Q: What is the target, and what is the starting design?

A: The target is ribosomal RNA small subunit methyltransferase C from Rosistilla, possibly a single domain: MRLRDADTQRNRTAADDVTVHCIDSNSRAVQCTLAGAELNQLTNVTASVSDTGQIDAPGSFDLVLGNPPYYADFRIAELFMSTAHKALRSGGRVVLVGKDEEWYTDQMPVLFHSIEIQPVKGYLVASGTRL

The starting design is a 66-residue minibinder: MKKFKILFILPGEEDKEEKVKEMREVAERNGFENSPIWPLLYNLVGPNPELFKKAAEIIEKELEKR

Co-folded model of the target and the binder:
Amino acid sequence: MRLRDADTQRNRTAADDVTVHCIDSNSRAVQCTLAGAELNQLTNVTASVSDTGQIDAPGSFDLVLGNPPYYADFRIAELFMSTAHKALRSGGRVVLVGKDEEWYTDQMPVLFHSIEIQPVKGYLVASGTRL
Amino acid sequence: MKKFKILFILPGEEDKEEKVKEMREVAERNGFENSPIWPLLYNLVGPNPELFKKAAEIIEKELEKR
């Protein structure tokens, strides 16, 4: 027990076994993300500009997380969903932060299976599996 | 060796530098200050502690499935 506690083991596992790629439509935001990663000494983070949902390594990600802005009649949420679908391997999971339960209930099954929608104080978390 | 590959699709906000300190404080309060992922999670969900905890829980659950 002394060699490891739960908090230390959890932090080490996430650090040792994970690579992260970030995409953003705004090139300055990409630079901020890279600068933040450097300040926090993160060596497993890359970032690139993607304004149309282009992904360099489609089908290669285990998990996609996104928080689409809520303007433009959900067009951005649709882009995040289609981008996640292209990026994920078979069996991979998408997780999106949202606010409109009915919209995600209606739209997540278009691309994903095993849908879960969970309320989280003023928001929701919608998740699904790519088959 | 294959690593777990995560993609973050970020919302396009530029003003994140002032949030590095807040990001660290949020991670410390939730016990994740030594994880290299959690500063990026703050960029995703901001200072909402319940979203932060839920997203962290999902990531850890997926890592356990490997």

The structures, and every gain, loss or lack of effect described here, come from computation rather than measurement.

Q: How does it sit?

A: The binder's strand, Phe4 to Leu10, lies between two target strands, making backbone hydrogen bonds with Thr19, His21 and Ile23 on one side and Leu63 and Leu65 on the other. Its second and third helices add side-chain packing. Below, changed residues are always the binder's, and the partners they touch are the target's.

Q: Take L7R/E13D/E14S. Leu7 packs against the target's His21, Ile23, Phe61 and Val64, Glu13 grazes Asp24 and Ala29, and Glu14 bonds with Asn26 and Arg28. What happens?

A: Predicted affinity decreases sharply, and no reliable pose emerges. Burying arginine in a hydrophobic site is a likely cause, though losing Glu14's salt bridge could contribute.

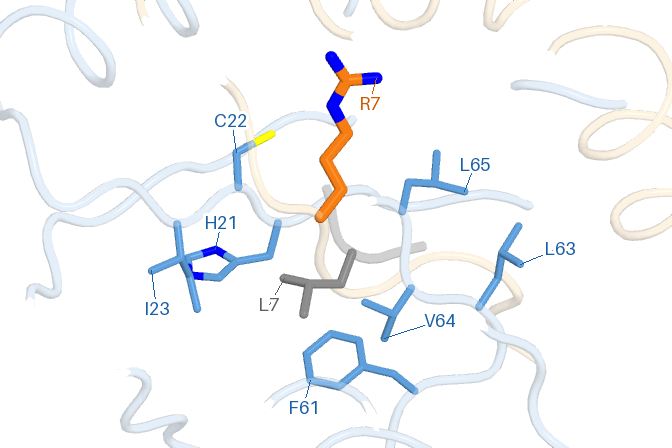
L7R near the target's His21, Ile23, Phe61 and Val64, with the old side chain gray, the new one orange and target residues blue. These views use one predicted model apiece and draw its polar contacts as dashes; the description keeps to bonds found in a majority of the models.

Q: What about K5R/L10F? Lys5 hydrogen-bonds to the target's Ser60 and lies against Phe61, while Leu10 touches Cys22, Asp24 and Thr33.

A: The pair is predicted to be beneficial and becomes the best design so far. Arg5 keeps lysine's partners, and Phe10 keeps Cys22 and Asp24 but loses Thr33. The contacts do not explain the gain.

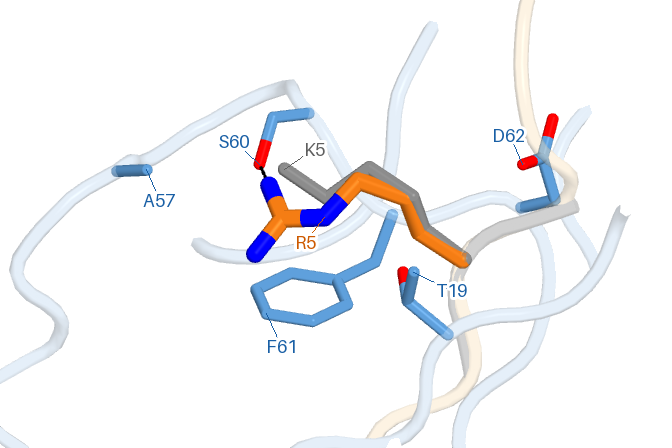
K5R beside the target's Ser60, Phe61 and Asp62.

Q: And L7D/E17R/E64L? Leu7 occupies its hydrophobic site, Glu17 brushes the target's Arg28 and Cys32, and Glu64 has no lasting partner.

A: This mutant is predicted to be very harmful. It has no dependable pose. As with arginine, a charge at position 7 probably suits its nonpolar surroundings poorly, and Arg17 may also repel Arg28.

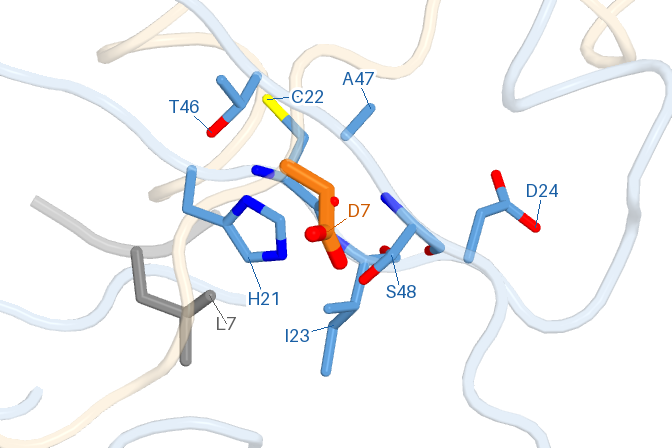
L7D overlaid on the earlier design's pose, with the target's His21, Cys22 and Ile23.

Q: In I9E/F10M/A56Q, Ile9 starts against the target's Ile23, Val64, Phe80 and Thr83, Phe10 against Cys22 and Asp24, and Ala56 just within reach of Leu3. How does it fare?

A: The modelled interaction gets weaker. Glu9 keeps the same neighbors, Met10 adds Ile23, Ala29 and Thr33, and Gln56 has no stable contact. Placing a carboxylate among mostly nonpolar groups plausibly outweighs the extra packing.

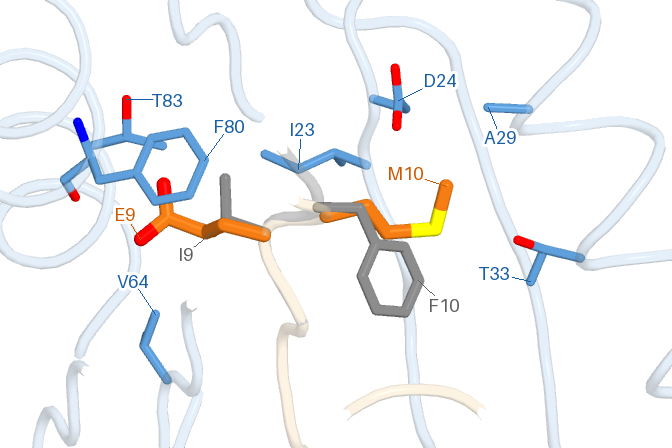
I9E/F10M among the target's Ile23, Ala29, Thr33, Val64 and Phe80.

Q: What does F8L/E62Y do? Phe8 covers the target's Val20, Cys22 and Leu65, and Glu62 touches Leu63 and forms a salt bridge with Arg93.

A: It is predicted to impair binding severely. Leu8 no longer reaches Val20, and Tyr62 merely rests on Arg93. Poorer filling, the lost charge pair or both could be responsible.

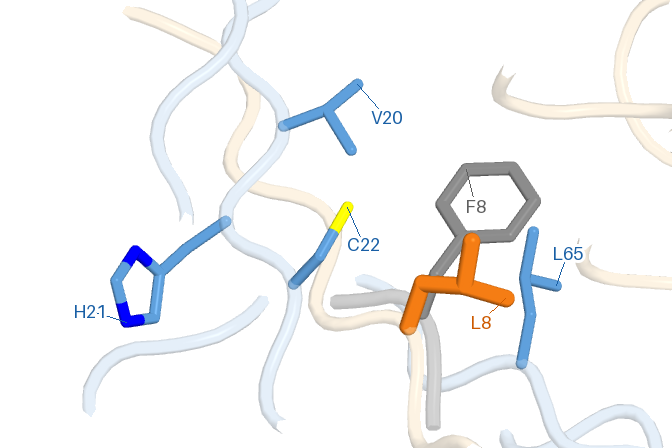
F8L with the target's Val20, Cys22 and Leu65.

Q: Consider K2D/R5M/K54Y. Lys2 pairs with the target's Asp62 near Arg89, Arg5 hydrogen-bonds to Ser60, and Lys54 bonds to Gln118 while lying on Val120 and Val125.

A: Predicted affinity decreases steeply. No trustworthy pose remains, so the cause is uncertain. Asp2 might repel Asp62, and methionine cannot replace arginine's side-chain hydrogen bond.

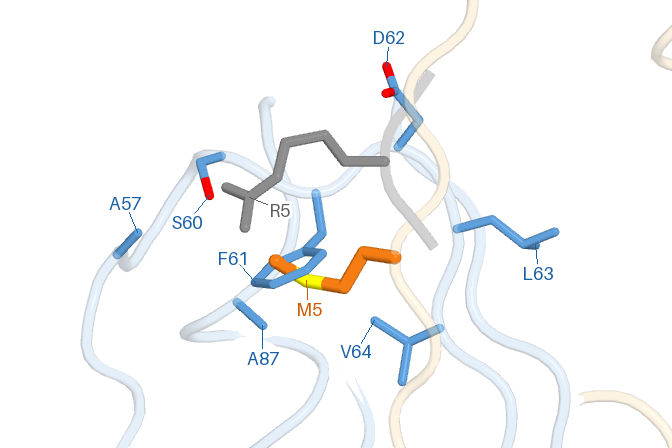
R5M overlaid on the earlier design's pose, near the target's Ser60, Phe61 and Asp62.

Q: How about F4A/I9V/P39D? Phe4 rests on the target's Asp62 and Leu63, Ile9 sits in the site around Phe80, and Pro39 touches Leu42.

A: These changes are predicted to be deleterious. Ala4 retains only backbone bonds, Val9 loses Val64 and Thr83, and Asp39 finds no regular partner. Packing shrinks at every changed position, which probably explains the decline.

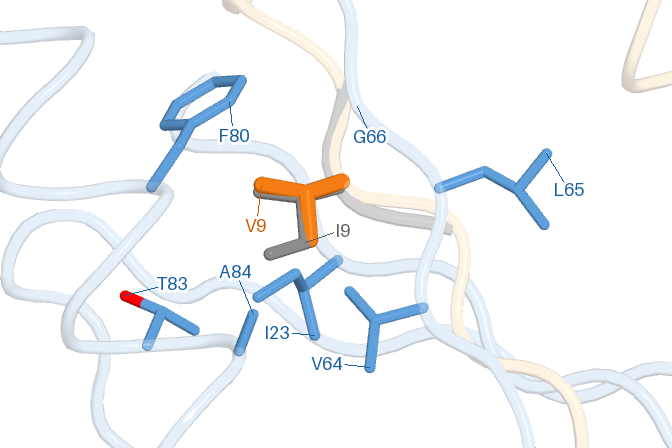
I9V near the target's Ile23, Val64, Phe80 and Thr83.

Q: And R5Y/A56G? Arg5 contacts the target's Ser60 and Phe61, and Ala56, in the third helix, only skims Leu3.

A: The modelled interaction gets much weaker, and the placement becomes unreliable. Position 5 may prefer a flexible, positive side chain near Asp62, but glycine could also destabilize the helix.

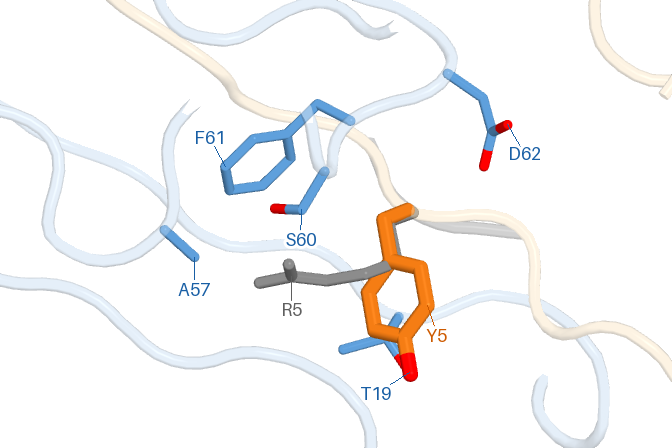
R5Y alongside the target's Ser60, Phe61 and Asp62.

Q: What comes of P36A/L40F/A55I? Pro36 touches the target's Ala15, Leu40 meets Val20, Cys22 and Val45, and Ala55 has no consistent contact.

A: The combination is predicted to improve binding and is now the best design so far. Ala36 touches Val20, Phe40 meets Cys22, Thr33 and Val45, and Ile55 reaches Val95 and Val125. Fuller hydrophobic packing is the likely reason, though no single change can be credited.

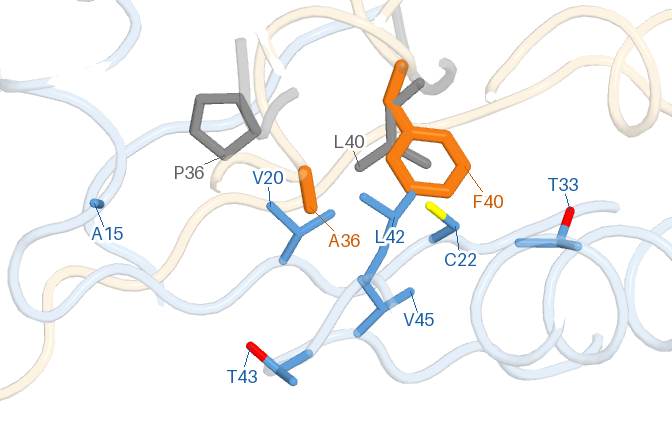
L40F and P36A with the target's Ala15, Val20, Cys22, Thr33 and Val45.

Q: In F8W/W38Q, Phe8 begins on the target's Val20, Cys22 and Leu65, and Trp38 on Arg10. What is the effect?

A: Predicted affinity decreases greatly. Trp8 keeps the same partners, Gln38 touches Asp7 instead of Arg10, and the binder's Ala36 and Ile55 lose Val20 and Val95. The larger ring may push the helices aside, or Trp38 may be missed.

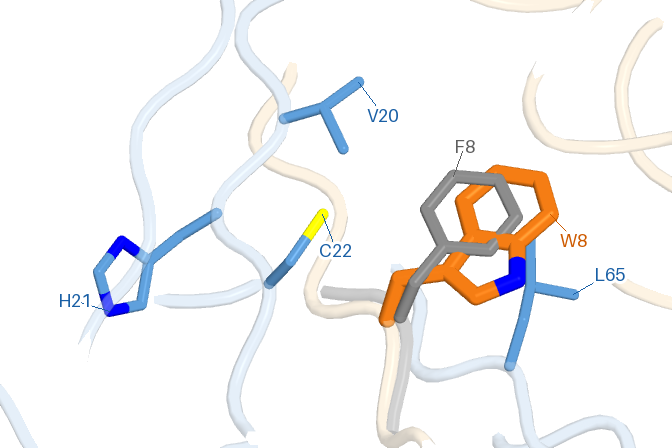
F8W against the target's Val20, Cys22 and Leu65.

Q: What of K3P/R24K/I59V? Lys3 lies on the target's Asp17 and Thr19, Arg24 grazes Asn40, and Ile59 contacts Leu63 and Leu65.

A: The set is predicted to be neutral and is not carried forward. Pro3 makes only faint contact, Lys24 lies against Leu39, and Val59 keeps both leucines. Small losses and gains may cancel.

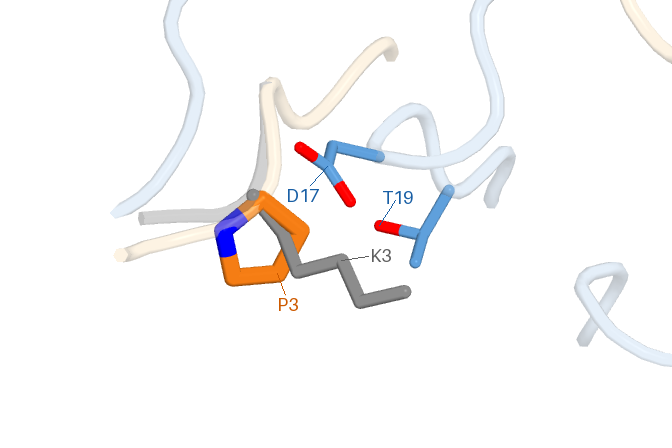
K3P next to the target's Asp17 and Thr19.

Q: Take E17D/F52I/E60Q. Glu17 now pairs with the target's Arg28 and touches Cys32, Phe52 rests on Met1 and Leu3, and Glu60 pairs with Arg10.

A: This mutant is predicted to be harmful. Asp17 keeps its salt bridge but loses Cys32, while Ile52 and Gln60 lack persistent partners. Loosening the hold on the target's N-terminal segment may be the cost.

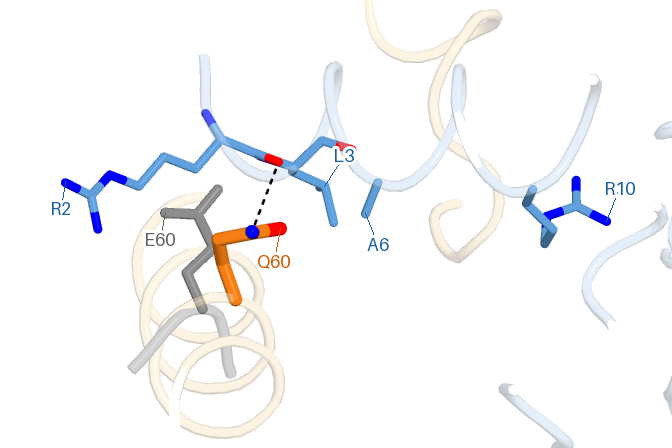
E60Q near the target's Leu3 and Arg10.

Q: And K2R/R24K/P39I? In the best design so far, Lys2 sits near the target's Arg89, Arg24 brushes Asn40, and Pro39 has no firm contact.

A: Predicted affinity increases, making this the best design so far. Arg2 forms a salt bridge with Asp62 while staying near Arg89, Lys24 meets Leu39, and Ile39 packs against Asn40 and Leu42. R24K also appears in the neutral mutant, hinting that the other changes matter more.

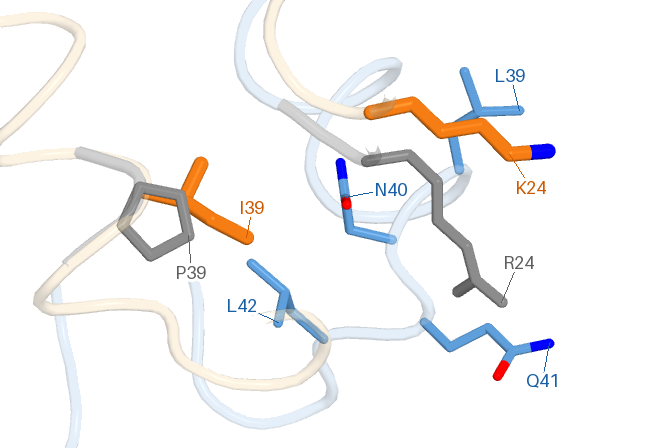
R24K and P39I with the target's Leu39, Asn40 and Leu42.

Q: How does R29F/L44F/E62W fare? Arg29 skims the target's Met1, Leu44 lies along Leu65, Gly66 and Asn67, and Glu62 rests on Arg93.

A: The modelled interaction gets weaker. Phe29 has no stable partner, Phe44 adds Val97, and Trp62 adds Gly91 and Gly92. The added contacts do not explain the loss, although both aromatic replacements of Glu62 remove a negative charge near Arg93.

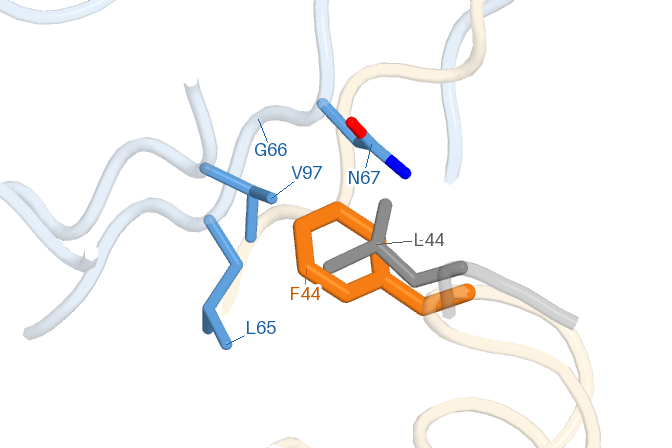
L44F beside the target's Leu65, Gly66, Asn67 and Val97.

Q: What about S35T/A36L/F40D? Ser35 grazes the target's Ala14 and Leu42, Ala36 touches Val20, and Phe40 now contacts Val20, Cys22, Thr33 and Val45.

A: It is predicted to be strongly deleterious. Thr35 stays peripheral and Leu36 adds Leu42 and Val45, but Asp40 scarcely reaches Val20 and Cys22. Trading a ring for a small, charged group in this hydrophobic patch probably dominates.

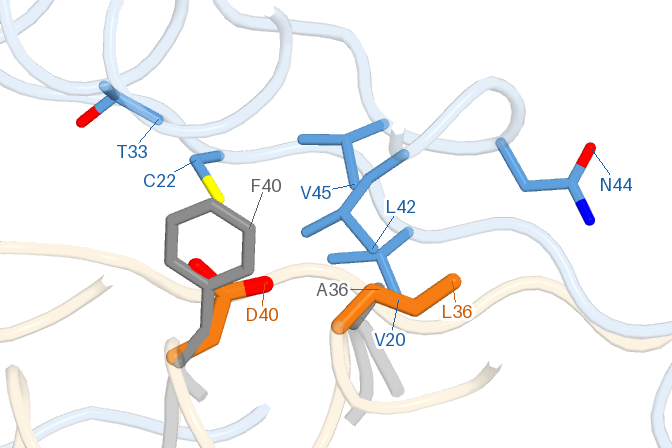
A36L/F40D among the target's Val20, Cys22, Thr33, Leu42 and Val45.

Q: And L7M/F40S? Leu7 meets the target's His21, Ile23, Phe61 and Val64, and Phe40 fills the patch around Val20 and Val45.

A: The pair is predicted to impair binding. Met7 trades His21 for Ile55 and Ala87, while Ser40 hardly touches Val20 and Cys22. As with aspartate, the vacated space at position 40 is the likelier problem.

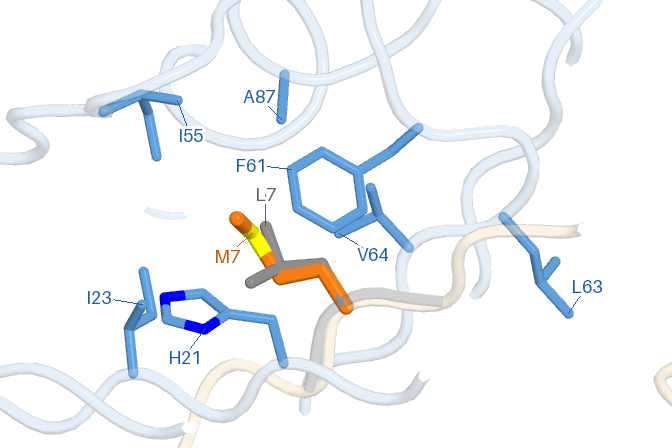
L7M with the target's His21, Ile23, Ile55, Phe61, Val64 and Ala87.

Q: Which design is best overall?

A: The one carrying K2R/K5R/L10F/R24K/P36A/P39I/L40F/A55I, whose modelled interaction is much stronger than the starting design's: MRKFRILFIFPGEEDKEEKVKEMKEVAERNGFENSAIWIFLYNLVGPNPELFKKIAEIIEKELEKR

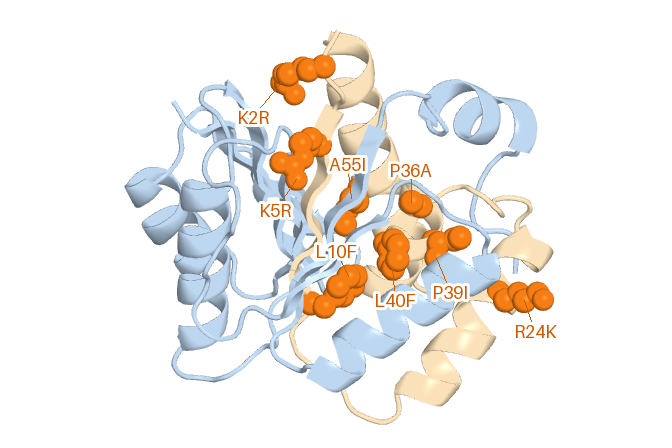
The final complex, with the target pale blue, the binder pale orange and side chains that differ from the start as orange spheres.

Q: What does this target want from a binder?

A: The predictions favor a strand that bonds through its backbone to both neighboring target strands and presents hydrophobic side chains: the binder's Phe4, Ile6, Leu7, Phe8, Ile9 and Phe10. They favor arginine at binder positions 2 and 5, near the target's Asp62 and Ser60. On the helices, they favor nonpolar packing, with Phe40 over the target's Val20 and Val45, Ile39 against Leu42, Leu44 along Leu65, Phe52 on Leu3, and Ile55 on Val95 and Val125.

They disfavor charges at binder positions 7, 9 and 40, small polar residues at 40, leucine or tryptophan at 8, methionine or tyrosine at 5, and aromatics at 62. Every mutant combines several changes, so each single-position preference is an inference.